The starting design is a nanobody set against a DUF4406 domain-containing protein from Flavobacterium, where it covers a patch of helices and loops.

Target sequence: MNQTIYIAGKVTGELPEPTTDKFKKKQIELEGKGFDVVNPIEVVNNVNENWHTAMEMCLQALESCDAIFMVPCYVDSKGAKVELKRAKEMGIQIYYNLKEII

Starting nanobody: EVQLVESGGGVVQPGRSLRLSCAASGFTFSNHSMHWVRQAPGKGLEWIGNIWPDSESFYNPSLKSLVTISRDDSTNTLYLQMNSLRAEDTAIYYCARPDPSPPKFRGGPDFYWGKGTLVTVSS

Residues are numbered sequentially along each chain, not by an antibody scheme. However plausible they look, the structures and binding effects described here are predictions, not measurements.

In the binder's CDR1, N31 rests on target V75, while H32 and S33 hydrogen-bond to target D76 and E14, respectively. Binder H35 and framework W47 meet target L15. CDR2 lays W52 and F58 against the target and forms salt bridges from D54 to target K22 and from E56 to target K22 and K25. CDR3 places F105 and R106 among largely nonpolar residues and runs alongside the target loop from T12 to L15.

## Mutant 1: position 35

Replacing H with F at position 35 in CDR1 greatly reduces predicted binding relative to the starting design, which serves as the baseline. H35 lies against target L15, so a nonpolar ring might seem suitable, yet the mutant has no reliable placement on the target. Histidine's smaller size or polar nitrogens may matter here.

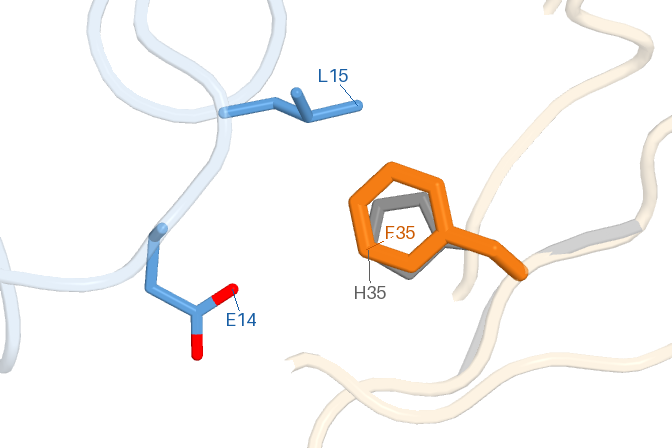
H to F at position 35, overlaid on the earlier design's pose, with the old side chain gray, the new one orange and target E14 and L15 blue. Each close-up shows one of several predicted models, with close polar atoms joined by dashes; the text counts only contacts that most of the models share.

## Mutant 2: position 58

With F to I at position 58 in CDR2, the mutant scores far below the baseline. F58 leans on D21 and K22 in a target helix, and with isoleucine the binding arrangement becomes uncertain. A flat ring probably covers the carbon portions of these charged residues better than a short, branched chain does.

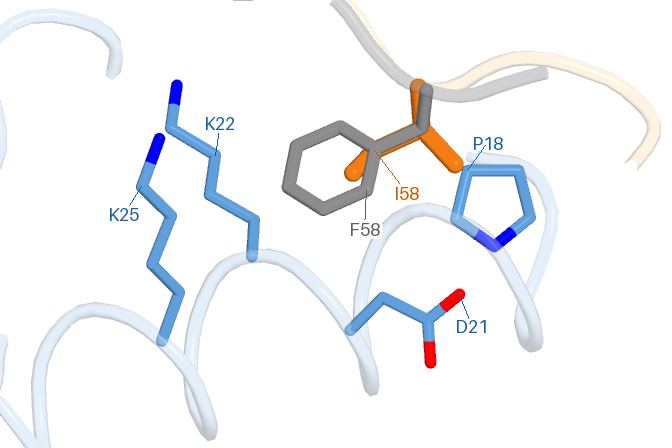
F to I at position 58, beside target P18, D21, K22 and K25.

## Mutant 3: position 54

D to T at position 54 in CDR2 is predicted to be very harmful. D54 pairs with target K22 and touches target P72. Threonine remains polar but cannot form a salt bridge, which may be why no dependable complex emerges.

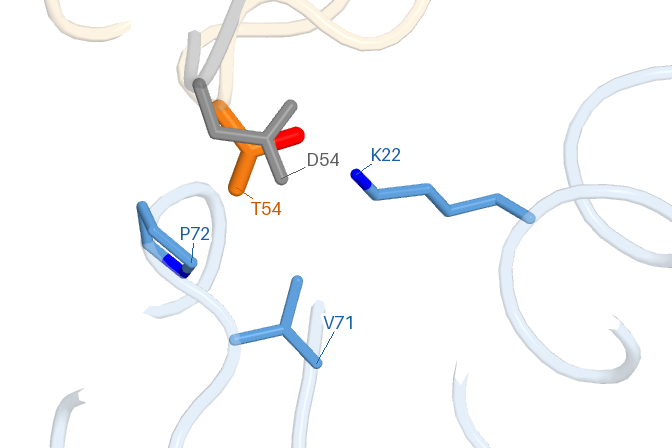
D to T at position 54, overlaid on the earlier design's pose near target K22, V71 and P72.

## Mutant 4: positions 52, 58 and 104

This mutant combines W to F at position 52, F to Y at position 58 and K to D at position 104, and it severely underperforms in silico. In the baseline, CDR2's W52 and F58 both contact target K22, while CDR3's K104 meets target N48. The replacements shrink a ring, add a hydroxyl and reverse a charge. The mutant's position on the target is unresolved, and this comparison alone cannot divide the blame.

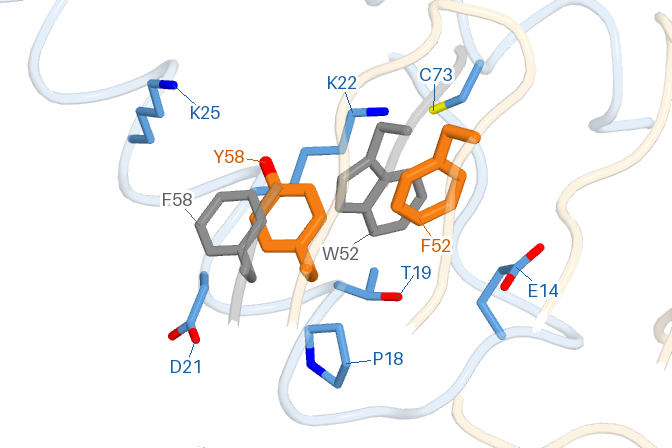
W to F at position 52 and F to Y at position 58, with target residues including E14, D21, K22 and C73.

## Mutant 5: positions 33, 53 and 107

Together, S to D at position 33, P to Q at position 53 and G to L at position 107 are computed to be highly unfavorable. Originally, S33 bonds to target E14, P53 touches target C73, and the backbone of G107 bonds to that of target G13. The new contacts cannot be trusted. Aspartate could repel E14, and losing proline or glycine could reshape CDR2 or CDR3, but none of these effects is isolated.

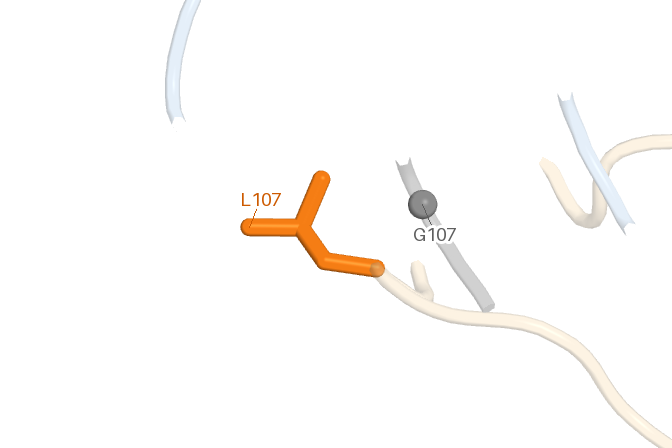
G to L at position 107, overlaid on the earlier design's pose, with no target residue near enough to draw.

## Mutant 6: positions 52, 98 and 107

W to K at position 52, P to K at position 98 and G to T at position 107 sharply reduce predicted binding. The mutant gives up W52's broad ring, a CDR3 proline that grazes target G13 and E14, and the glycine bonded to target G13. It finds no convincing fit, and any of these replacements could be responsible.

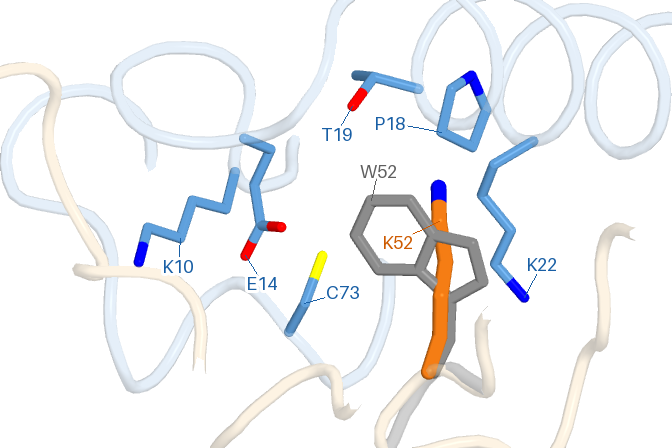
W to K at position 52, overlaid on the earlier design's pose among target residues including E14, T19, K22 and C73.

## Mutant 7: positions 57, 101 and 108

S to A at position 57, S to E at position 101 and G to I at position 108 improve predicted binding. In CDR3, G108 only skims target G13 and E14, whereas I108 settles against target L15. Neither A57 in CDR2 nor E101 in CDR3 holds a steady contact. Binder N50, P102 and R106 gain contacts with target P18, T12 and V11, respectively, while R106 leaves target V47 and G107 loses its bond to target G13.

The nonpolar pairing of isoleucine and leucine is an attractive explanation, but the credit belongs to the set. All three replacements enter the baseline.

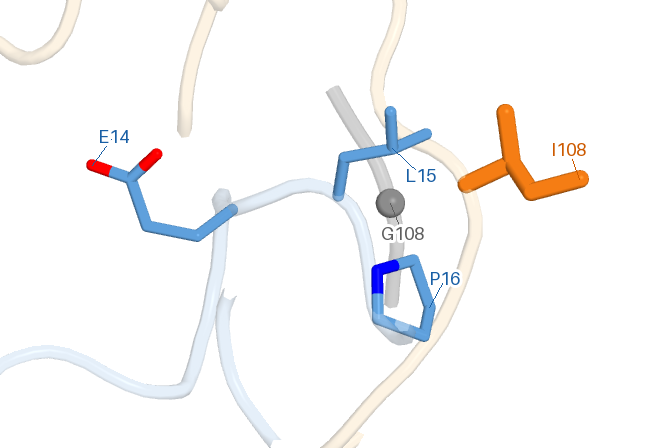
G to I at position 108, beside target E14, L15 and P16.

## Mutant 8: position 98

P to R at position 98 scores far below the new baseline. P98 makes only glancing contact with target G13 and E14, so lost contacts hardly explain why the mutant lacks a clear placement. Proline may hold the base of CDR3 in shape, or a long, positive side chain may not fit, which would also agree with the lysine in mutant 6.

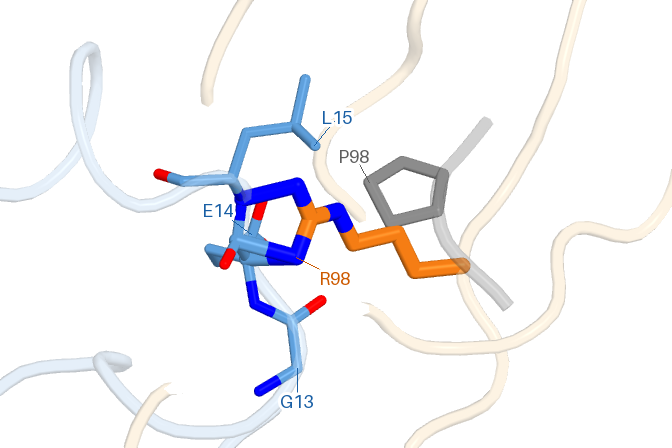
P to R at position 98, near target G13, E14 and L15.

## Mutant 9: position 52

On its own, W to F at position 52 is computed to be strongly unfavorable. W52 spans target E14, T19, K22 and C73, and phenylalanine yields no credible complex. Being aromatic is apparently not enough: this surface seems to need the breadth of tryptophan's fused rings.

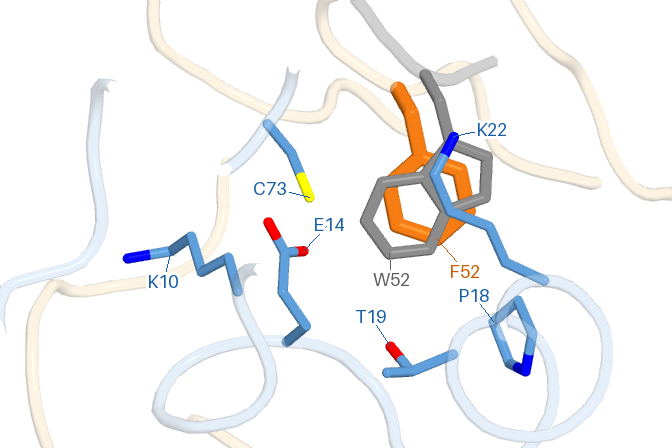
W to F at position 52, among target K10, E14, P18, T19, K22 and C73.

## Mutant 10: positions 53, 54 and 106

Combining P to F at position 53, D to L at position 54 and R to M at position 106 is predicted to be very harmful. R106 lies along target V11, P16 and I41 and hydrogen-bonds to target T20 and the P16 backbone. Methionine could mimic its nonpolar stem but cannot donate those side-chain bonds. The charge facing target K22 and the proline against target C73 also disappear, so the failure to dock reliably has several possible causes.

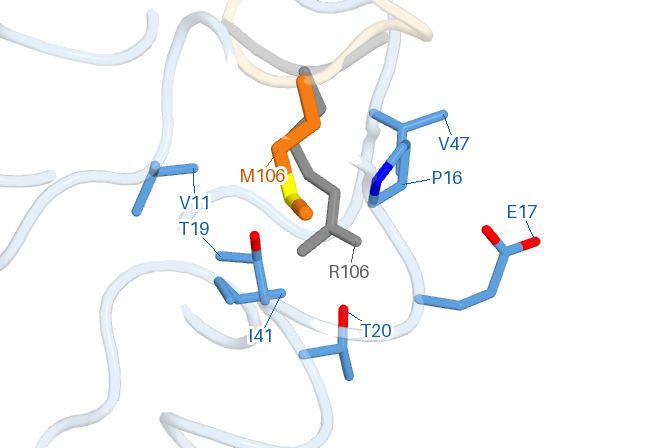
R to M at position 106, with target residues including V11, P16, T20 and I41.

## Mutant 11: position 33

The mutant with S to T at position 33 outperforms the baseline in silico. This CDR1 threonine keeps serine's hydrogen bond to target E14 and also presses against that residue, probably through its extra methyl group. The closer fit seems to outweigh losses elsewhere: binder N50 and P102 leave target P18 and T12, and P103 loses its backbone bond to target W51. T33 is carried forward.

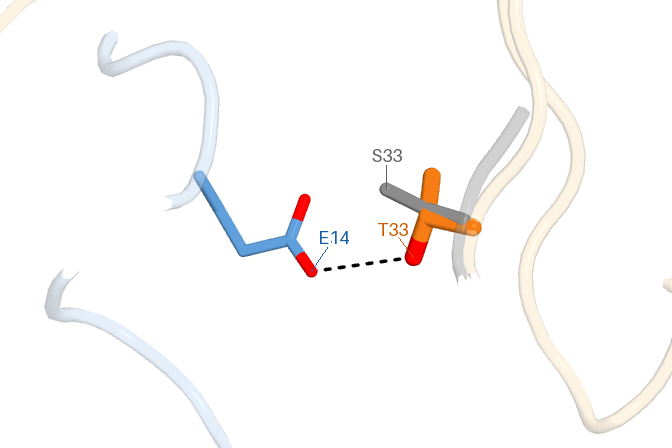
S to T at position 33, beside target E14.

## Mutant 12: position 105

Predicted binding is reduced by F to M at position 105 in CDR3. Phenylalanine nestles among target V11, V44 and A54, of which methionine retains only A54. The M105 backbone bonds to target T12 and E49, and binder P102 and R106 pick up target T12 and V47. These contacts apparently do not make up for the ring's fuller coverage of the nonpolar patch, and F105 stays.

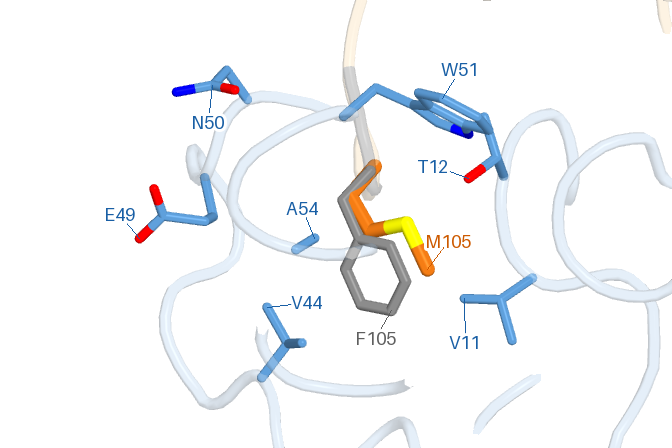
F to M at position 105, with target residues including V11, T12, V44, E49 and A54.

## Mutant 13: position 31

N to L at position 31 in CDR1 scores below the baseline. Both side chains touch target V75, so the contacts do not explain the difference. A nonpolar neighbor does not guarantee that a more nonpolar replacement helps, and N31 is retained.

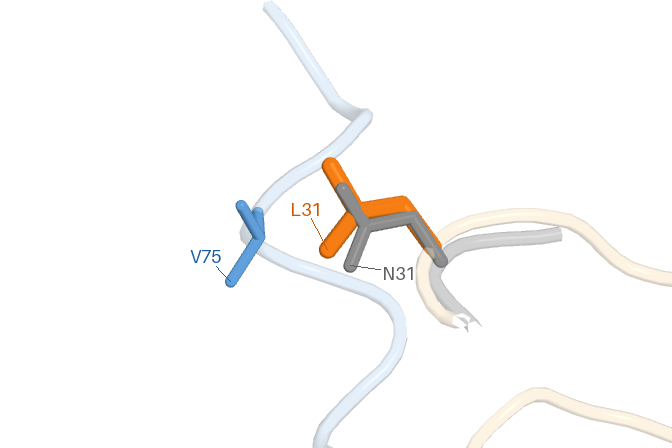
N to L at position 31, beside target V75.

## Mutant 14: position 100

P to V at position 100 in CDR3 is predicted to be helpful. Proline brushes target K10 and G13, and valine has no persistent contact of its own. The gains appear next door: binder E101 now forms a salt bridge with target K10, and both E101 and P102 rest against target T12. Releasing proline's backbone constraint may let the loop bring its existing glutamate into position. V100 joins the baseline.

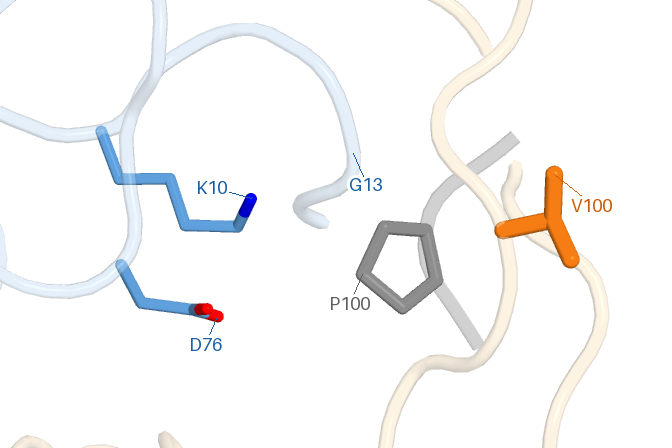
P to V at position 100, near target K10, G13 and D76.

## Mutant 15: position 54

With D to Y at position 54, the mutant underperforms in silico by a wide margin. A bulky, neutral ring takes the place of the acid beside target K22 and P72, and no well-defined complex results. Threonine, leucine and tyrosine differ in shape but all lack the negative charge, suggesting that the salt bridge is what matters.

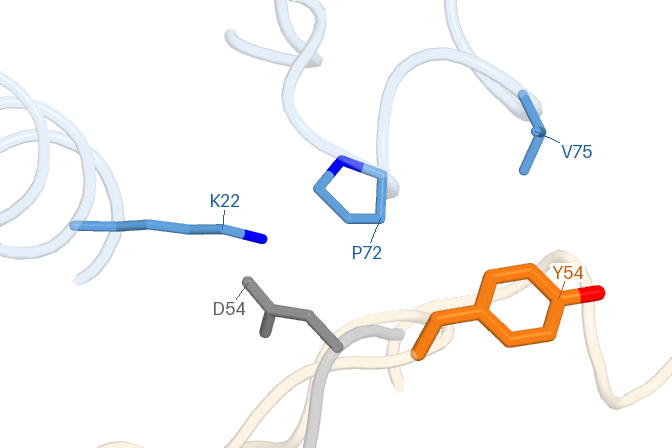
D to Y at position 54, near target K22, P72 and V75.

## Mutant 16: position 52

W to F at position 52, now on the baseline containing T33 and V100, greatly reduces predicted binding. Without tryptophan across target E14, T19, K22 and C73, the nanobody's placement is again uncertain. The gains elsewhere do not appear to make the larger ring dispensable.

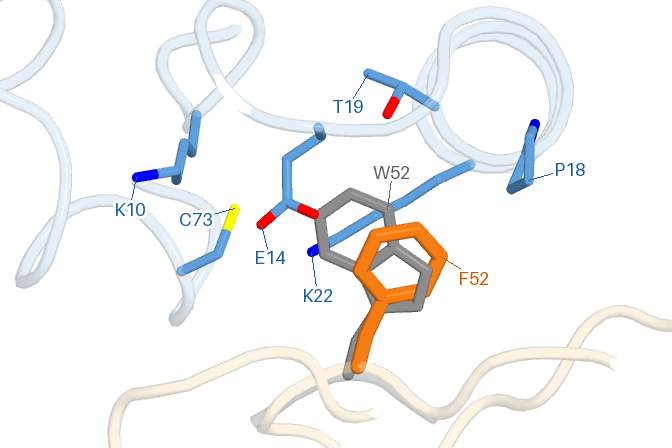
W to F at position 52, surrounded by target K10, E14, P18, T19, K22 and C73.

## Mutant 17: position 104

K to H at position 104 in CDR3 leaves predicted binding essentially unchanged. Lysine only skirts target T12 and the stretch from N48 to W51, while histidine sits against N48. Binder P102, R106 and I108 gain contacts with target G13, V47 and P16, respectively, but I108 and P109 both lose target L15. These shifts may cancel out, and the baseline keeps K104.

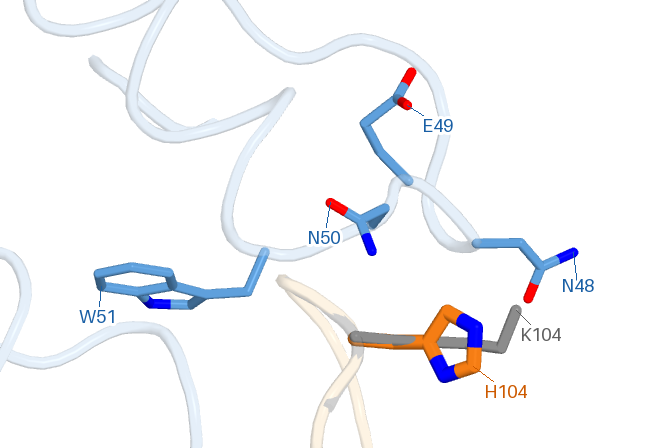
K to H at position 104, beside target N48, E49, N50 and W51.

## What this target wants

The best design in the series is mutant 14, which scores far above the start and has a confidently predicted interface. It carries S to T at position 33, S to A at position 57, P to V at position 100, S to E at position 101 and G to I at position 108.

Final nanobody: EVQLVESGGGVVQPGRSLRLSCAASGFTFSNHTMHWVRQAPGKGLEWIGNIWPDSEAFYNPSLKSLVTISRDDSTNTLYLQMNSLRAEDTAIYYCARPDVEPPKFRGIPDFYWGKGTLVTVSS

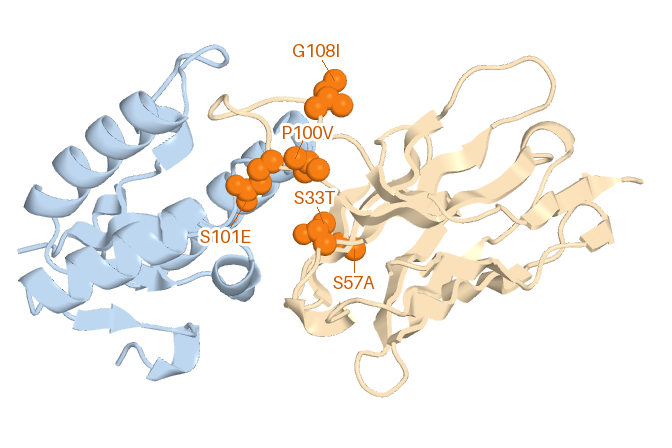
The whole final complex, with the target pale blue, the binder pale orange and side chains that differ from the start as orange spheres.

In CDR2, the predictions favor aromatic and acidic side chains around target K22: tryptophan at binder position 52, phenylalanine at 58 and aspartate at 54. E56 adds salt bridges, though it lies near the like-charged target E29 and is never varied. In CDR1, they favor threonine at 33 to both bond with and lean on target E14, along with asparagine at 31 and histidine at 35.

In CDR3, the favored pattern is phenylalanine at 105 against target V11, V44 and A54, proline at 98, and valine at 100 beside a glutamate that reaches target K10. R106 supplies both hydrogen bonds and nonpolar contact, and I108 covers target L15, although neither is tested alone. Position 104 tolerates lysine or histidine.

The predictions argue against shrinking the ring at 52, trading the rings at 58 or 105 for aliphatic chains, removing the charge at 54, placing a long, positive side chain at 98, or assuming that more hydrophobic residues help at 31 and 35. They favor keeping the central aromatic and charged contacts intact while refining the fit along the target loop from K10 to L15.